# Shaping an Antibody Against a DUF1476 Protein

Our target is a DUF1476 domain-containing protein from Phycisphaerae: MSESGFERREEGFEAKFHAEGDQKFRLEMRRDKLFAQWVSGQLELSGEDAEAYAKTVIRADLQEPGDQDVIAKVQADLAAKGIEISAAELQEELDLCAEDAAAENG

Our starting binder is an antibody Fv: VH: QVQLQESGPGLVKPSETLSLTCTVSGYSITEGDPWNWIRQPFGKGLEWMGYIDSDGDTVFNPSLKNRVTISRDTSKNQFSLKLSSVTAADTAVYYCARDEGPPRFGYWGQGTTVTVSS VL: DIQMTQSPSSLSASVGDRVTITCRASQDIDSYVNWYQQKPGKAPKLLIYYDFLLVSGVPSRFSGSGSGTDYTFTISSLQPEDIATYFCQQGDRLPYTFGGGTKLEIK

This is the structural model for those sequences.
Amino acid sequence: MSESGFERREEGFEAKFHAEGDQKFRLEMRRDKLFAQWVSGQLELSGEDAEAYAKTVIRADLQEPGDQDVIAKVQADLAAKGIEISAAELQEELDLCAEDAAAENG
Amino acid sequence: QVQLQESGPGLVKPSETLSLTCTVSGYSITEGDPWNWIRQPFGKGLEWMGYIDSDGDTVFNPSLKNRVTISRDTSKNQFSLKLSSVTAADTAVYYCARDEGPPRFGYWGQGTTVTVSS
Amino acid sequence: DIQMTQSPSSLSASVGDRVTITCRASQDIDSYVNWYQQKPGKAPKLLIYYDFLLVSGVPSRFSGSGSGTDYTFTISSLQPEDIATYFCQQGDRLPYTFGGGTKLEIK
Repeated sequence: MSESGFERREEGFEAKFHAEGDQKFRLEMRRDKLFAQWVSGQLELSGEDAEAYAKTVIRADLQEPGDQDVIAKVQADLAAKGIEISAAELQEELDLCAEDAAAENG
Repeated sequence: QVQLQESGPGLVKPSETLSLTCTVSGYSITEGDPWNWIRQPFGKGLEWMGYIDSDGDTVFNPSLKNRVTISRDTSKNQFSLKLSSVTAADTAVYYCARDEGPPRFGYWGQGTTVTVSS
Repeated sequence: DIQMTQSPSSLSASVGDRVTITCRASQDIDSYVNWYQQKPGKAPKLLIYYDFLLVSGVPSRFSGSGSGTDYTFTISSLQPEDIATYFCQQGDRLPYTFGGGTKLEIK
């Protein structure tokens, strides 16, 4: 078994509590990646296509404060494939992804 | 609008302590993001030296072991670098920079050259 | 420490050319790579962060792509004002480290 880079990332603990803004960004990116993975499953995307899709979700999230741009973007993408999921349901999934991202520190 | 400016002596003798101050305007150093020192030896790449965050906590590059101190004066909106026991290898342009998360340096001072020479 | 191996160390190209610069990290940096432009006598200027995100006001001819350990910076159509040295920097973990730089010149 190889010594994982994961363990070495954890070993940098005294340096791992990045400044508050950096930590917030990291959690938001992880949330967005998890959300994009869930959406990709709905869109039947995998591999490189799913990775490219995740980037579009991240770009949308960073354009304006708040979650409305990400939700609107994803809803439109799903609708273009004939999949109707309400903004409220998408917000619930995004919130679950945020909880999962935060829990990954434990 | 946010501006950073380095100040301090441009010439330091070997074995002495290099001391620089970064004056920040347009943003409070007690808000949000960490404040960094980065240096660039002539003809070489950039080296991150360390930061002081909005709470006053510091982190230093291990390669500079025990020689680096970063402090702040919140009343003047300044943060400062001290590098002890300098040698000619510490001759560089020194920059202060604001980290905007992820660690990315979008705001830099103009840089100040420090030469270590007898 | 994560080593950032940047190539080429220097590059000469004509106005209008597509320019590509690469950085390889010694470990997976999960897209936490930034790209800077530095002109002589000036501080570095951030162009791209998190691999592919352009800083507001940066021309769209600049782009980034990559994953894992391999990252690429591209200028789609070189302009005269793009003469500079370019650096990558990883922000995945401390200490933050920079690539050795690529000096870009116009023929």

Let's look at the site, which is largely helical. VL Tyr32, VL Tyr49, VL Tyr50 and VH Pro102 gather around the target's Phe25, while VL aspartates pair with its Arg26, Lys33 and Lys55. Binder residues always carry VH or VL; the others belong to the target. Numbering runs sequentially along each chain.

Every structure here is computed rather than measured, and each outcome reflects how a prediction scores that variant's interface.

## Round 1

We begin with VL isoleucine 29 to glutamate and VL leucine 94 to methionine. By the score, the result is far inferior to the start. Neither new residue holds a steady contact, but the binder shifts, separating VH Pro103 from Asp22 and breaking VL Tyr50's hydrogen bond to Lys33. Perhaps the added charge unsettles the first VL loop.

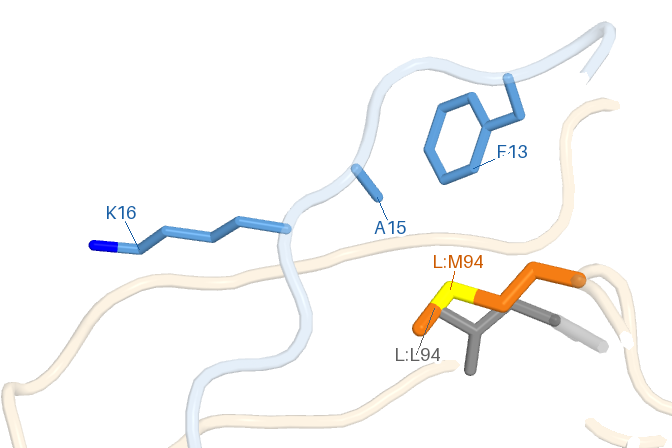
VL leucine 94 to methionine near Phe13, Ala15 and Lys16, with the old side chain gray, the new one orange and target residues blue. Only one of the repeated predictions is pictured each time, with dashes for its possible hydrogen bonds; the discussion ignores those that don't recur across predictions.

## Round 2

Next come VH proline 102 to alanine and VL leucine 94 to proline. This pair scores as superior and becomes the running best. VH Ala102 stays against Phe25 and adds a backbone hydrogen bond to Asp22, plausibly because alanine has the amide hydrogen that proline lacks. VL Pro94 only grazes Phe17 and His18, and VL Gly91 loses its backbone bond to Arg26.

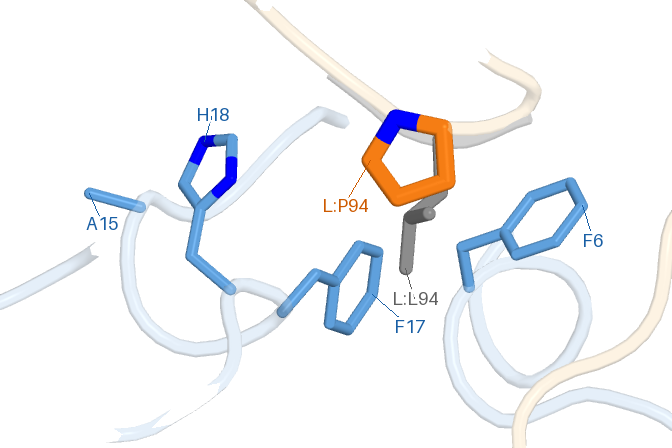
VL leucine 94 to proline, with Phe6, Ala15, Phe17 and His18.

## Round 3

Now we change VH aspartate 99 to glycine and VH proline 103 to isoleucine. The score finds this superior, so both carry forward. VH Asp99 sat close to Asp22, and removing it probably relieves repulsion between two acids. VH Ile103 keeps the packing against Asp22, and in the shifted pose VL Gly91 regains its bond to Arg26.

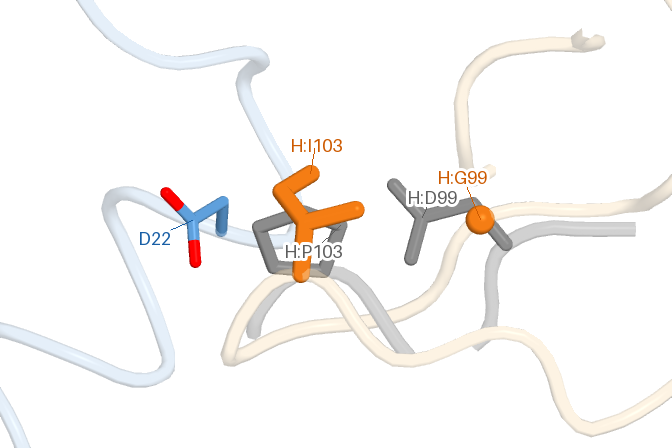
VH proline 103 to isoleucine and VH aspartate 99 to glycine, beside Asp22.

## Round 4

Take VH proline 34 to asparagine, with VH glycine 99 to aspartate. The variant is inferior by the score, and we leave it. Packing against Ala19 disappears, and an acid again sits beside Asp22. Two salt bridges also break, VH Asp55 to Lys16 and VL Asp92 to Arg26, although VH Ile103 gains a backbone bond to Asp22.

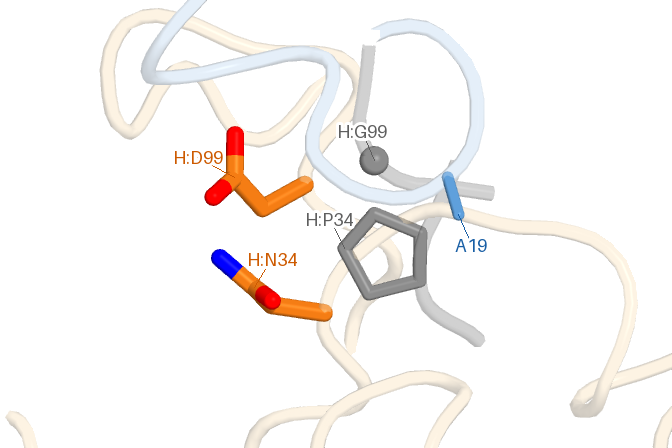
VH proline 34 to asparagine and VH glycine 99 to aspartate, with Ala19.

## Round 5

VH proline 34 to asparagine returns, alongside VL arginine 93 to serine. The score is about level, so the running best stands. The Ala19 packing and the same two salt bridges go, as does a faint touch on Arg26. Comparing the two rounds, we can suspect that VH Asp99 was the liability in round 4.

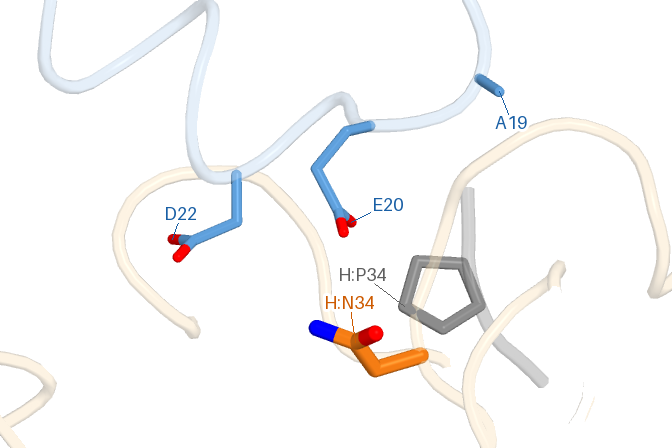
VH proline 34 to asparagine, near Ala19, Glu20 and Asp22.

## Round 6

Here the swaps are VH aspartate 33 to glutamate and VH arginine 104 to leucine. They score as inferior to the running best. As the pose moves, VH Glu33 brushes Phe17 and His18, and VH Leu104 settles against Phe13. That new hydrophobic contact apparently fails to offset the rearrangement, which parts VH Asp55 from Lys16.

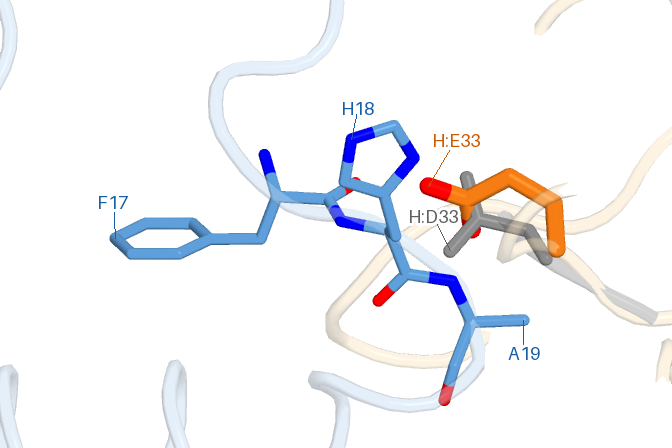
VH aspartate 33 to glutamate near Phe17, His18 and Ala19, with the old binder overlaid on the new pose.

## Round 7

We pair VH proline 34 to asparagine with VH glycine 101 to proline. The score hardly moves, and neither is kept. VH Pro101 rests against Gly21, Asp22 and Phe25, which glycine only skimmed. Losses may cancel that gain: the Ala19 contact fades, VL Leu53 leaves Ile58, and VL Asp92 loses its backbone bond to Arg26.

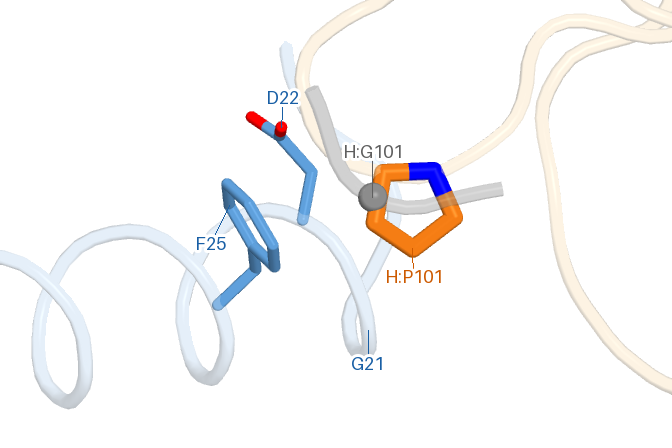
VH glycine 101 to proline, beside Gly21, Asp22 and Phe25.

## Round 8

What about VH arginine 104 to methionine with VL tyrosine 32 to glutamate? The score rates it far inferior. VL Glu32 forms a salt bridge with Arg26 but gives up tyrosine's contact with Phe25. VH Met104 does reach Phe25, yet VH contacts with Lys16, Ala19 and Asp22 fall away. A new charge pair seems a poor exchange for the aromatic ring.

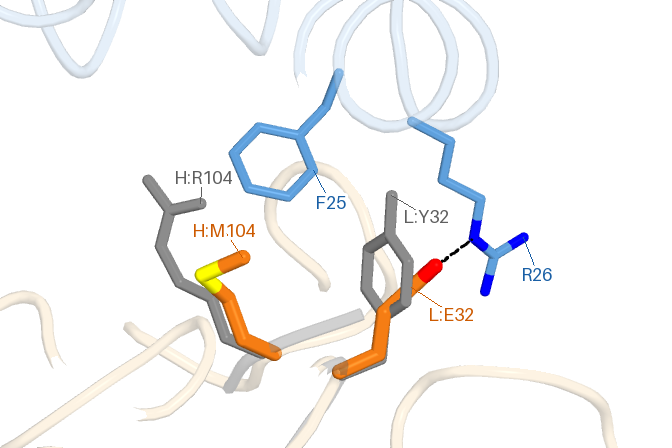
VL tyrosine 32 to glutamate and VH arginine 104 to methionine near Phe25 and Arg26, with the old binder overlaid on the new pose.

## Round 9

Four VL swaps arrive together: tyrosine 32 to tryptophan, tyrosine 50 to tryptophan, aspartate 92 to glutamate and arginine 93 to tyrosine. This design is far inferior by the score. Both tryptophans find packing, and VL Tyr93 meets Phe17. However, VL Trp50 loses Phe25 and the hydrogen bond to Lys33, while VL Glu92 keeps the Arg26 salt bridge without the backbone bond. The larger rings may fit poorly.

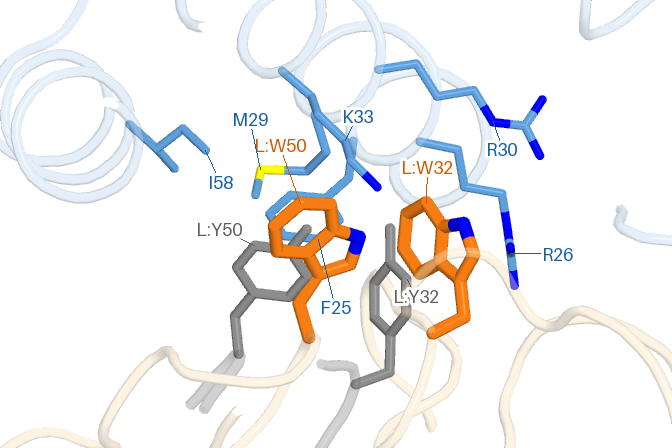
VL tyrosines 32 and 50 to tryptophan, around Phe25, Arg26, Met29, Lys33 and Ile58.

## Round 10

Now VH glycine 101 to proline joins VL serine 31 to aspartate, VL arginine 93 to serine and VL tyrosine 96 to isoleucine. Superior by the score, the set becomes our running best.

VH Pro101 lies against Gly21 and Phe25, VL Asp31 offers Lys33 another acid, and VL Ile96 makes hydrophobic contact with Phe17, which VL Ser93 merely brushes. The shifted pose brings VH Tyr51 and VH Asp53 onto His18. VL Asp92 trades Arg26 for Lys16, which VH Asp55 releases. Broader coverage of this target loop may explain the gain, but no single swap can take the credit.

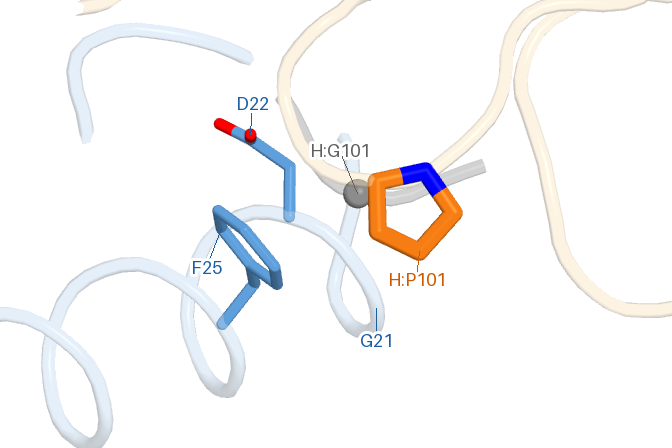
VH glycine 101 to proline, with Gly21, Asp22 and Phe25.

## Round 11

Consider VL phenylalanine 52 to arginine and VL aspartate 92 to asparagine. The pair scores as far inferior. A ring that lay across Lys55, Ile58 and Arg59 becomes a positive charge beside Lys55, which probably repels it. VL Asn92 also gives up the salt bridge and backbone bond to Lys16, and VH packing around His18 comes apart.

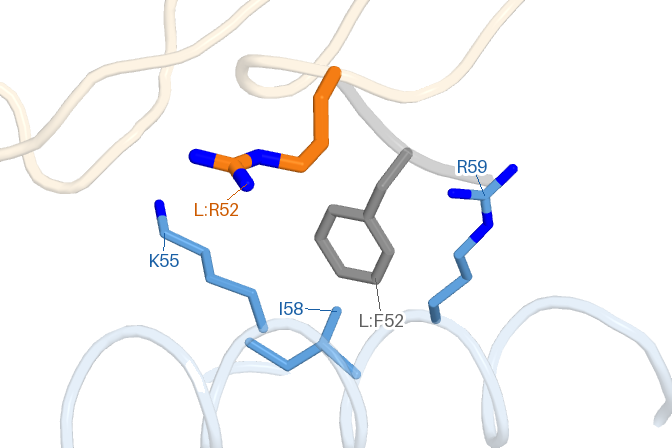
VL phenylalanine 52 to arginine, facing Lys55, Ile58 and Arg59.

## Round 12

We turn to VH tyrosine 51 to leucine and VH aspartate 53 to glutamine. By the score it is roughly a tie, so the running best stays. VH Leu51 and VH Val59 lose touch with His18, while VH Gln53 adds a hydrogen bond to it, possibly making up the difference.

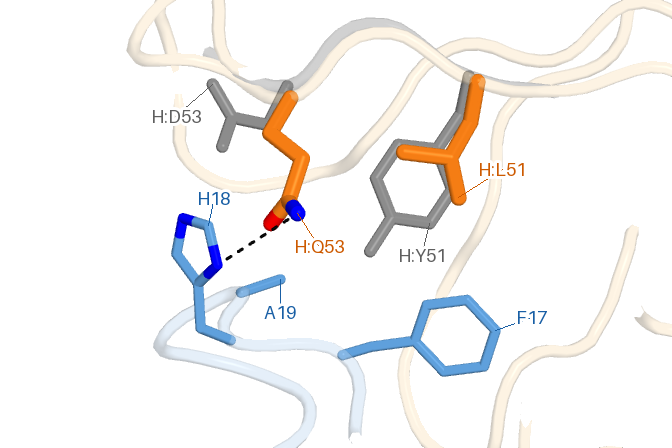
VH aspartate 53 to glutamine and VH tyrosine 51 to leucine, near Phe17, His18 and Ala19.

## Round 13

Next are VH valine 59 to leucine and VH alanine 102 to arginine. They prove far inferior by the score. VH Arg102 still meets Phe25 but loses the backbone bond to Asp22, and VH Leu59 slips off His18. VL Tyr49 leaves Phe25 and VH Pro101 leaves Gly21, suggesting that the added bulk displaces the binder.

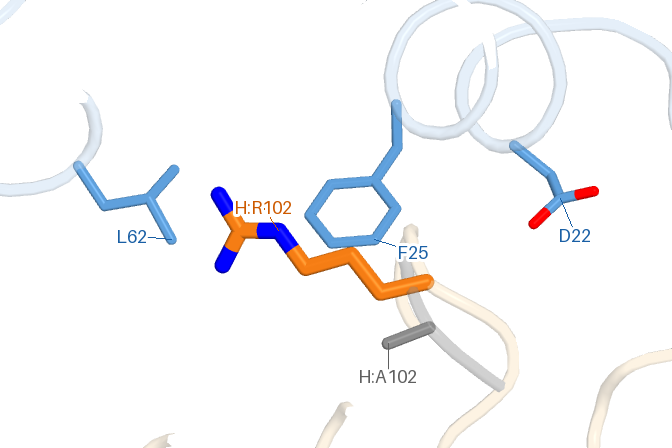
VH alanine 102 to arginine, with Asp22, Phe25 and Leu62.

## Round 14

This round brings VH aspartate 53 to glutamate and VH proline 101 to serine. The score is essentially unchanged, and neither carries forward. VH Glu53 still touches His18, and VH Ser101 keeps Phe25 while losing Gly21. VH Tyr51 moves from His18 to Phe17, so that loop appears to accept more than one arrangement.

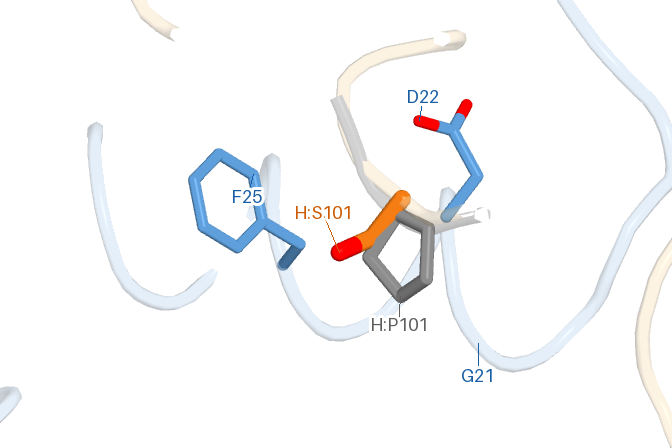
VH proline 101 to serine, beside Gly21, Asp22 and Phe25.

## Round 15

Now we try VL tyrosine 32 to isoleucine and VL tyrosine 49 to phenylalanine. The score judges this inferior. VL Ile32 holds Arg26 but loses Phe25, which the framework residue VL Phe49 scarcely reaches. Thinner packing around Phe25 is a likely cause, though contacts with His18 are also lost as the pose shifts.

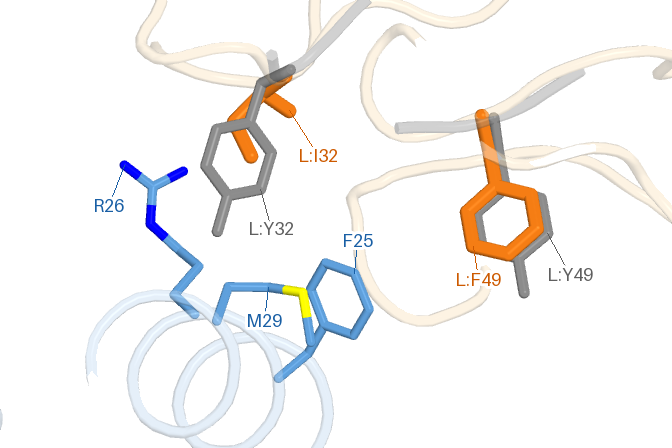
VL tyrosine 32 to isoleucine and VL tyrosine 49 to phenylalanine, around Phe25, Arg26 and Met29.

## Round 16

VH tyrosine 51 to tryptophan comes with VL tyrosine 49 to asparagine. Against the running best, they score as inferior. VH Trp51 leans on Lys16 and Phe17 in place of His18, and other VH packing on His18 and Ala19 goes too. VL Asn49 loses Phe25, presumably being too short and polar to replace a ring.

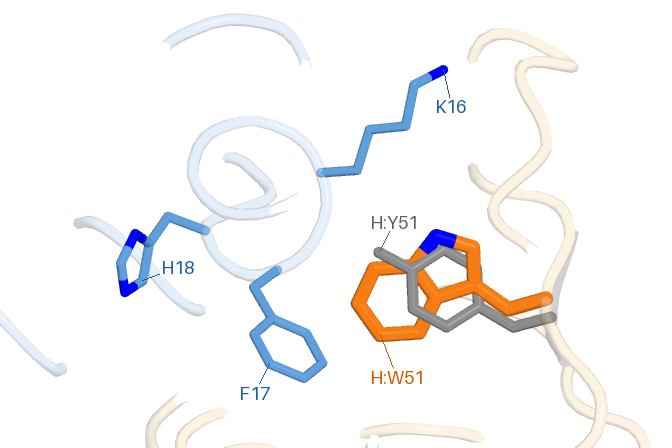
VH tyrosine 51 to tryptophan, near Lys16, Phe17 and His18.

## Round 17

Here VL takes four swaps: aspartate 30 to valine, phenylalanine 52 to glutamine, aspartate 92 to glutamate and isoleucine 96 to tryptophan. The combination is inferior by the score. VL Val30 cannot form the Lys33 salt bridge, and VL Gln52 trades packing on Ile58 and Arg59 for hydrogen bonds to Arg59 and the Lys55 backbone. VL Glu92 switches from Lys16 to Arg26. VL Trp96 reaches His18 as VH Tyr51 and VH Asp53 leave it. We cannot separate these effects.

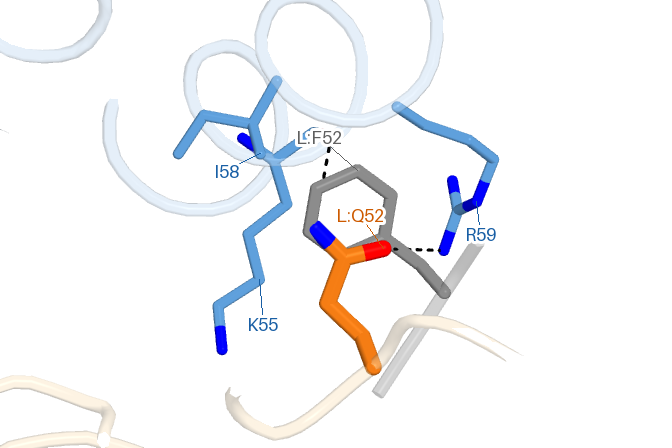
VL phenylalanine 52 to glutamine, facing Lys55, Ile58 and Arg59.

## What this target wants

The overall best is the round 10 design, which includes the swaps from rounds 2 and 3: VH: QVQLQESGPGLVKPSETLSLTCTVSGYSITEGDPWNWIRQPFGKGLEWMGYIDSDGDTVFNPSLKNRVTISRDTSKNQFSLKLSSVTAADTAVYYCARGEPAIRFGYWGQGTTVTVSS VL: DIQMTQSPSSLSASVGDRVTITCRASQDIDDYVNWYQQKPGKAPKLLIYYDFLLVSGVPSRFSGSGSGTDYTFTISSLQPEDIATYFCQQGDSPPITFGGGTKLEIK

It is far superior to the start by the score, and its interface is predicted with confidence.

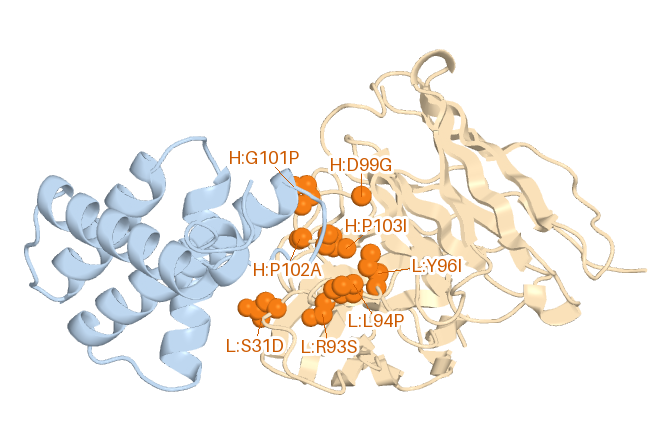
The whole final complex, target pale blue and binder pale orange, with side chains that differ from the start as orange spheres.

So what do the predictions favor? They favor surrounding Phe25 with tyrosines at VL 32, 49 and 50, and placing phenylalanine at VL 52 across Lys55, Ile58 and Arg59. The lysines suit aspartates: VL 30 and 31 for Lys33, VL 51 for Lys55 and VL 92 for Lys16. Near Asp22, they prefer uncharged residues, with small VH Ala102 and hydrophobic VH Ile103 supplying backbone hydrogen bonds. Phe17 takes nonpolar packing from VL Pro94 and VL Ile96, while VH 53 and VH 101 allow some variety.

Since the swaps always came in groups, the warnings are inferences. The predictions disfavor an acid beside Asp22, a positive charge beside Lys55, a charge at VL 29, bulk at VH 102, and replacing the tyrosines around Phe25.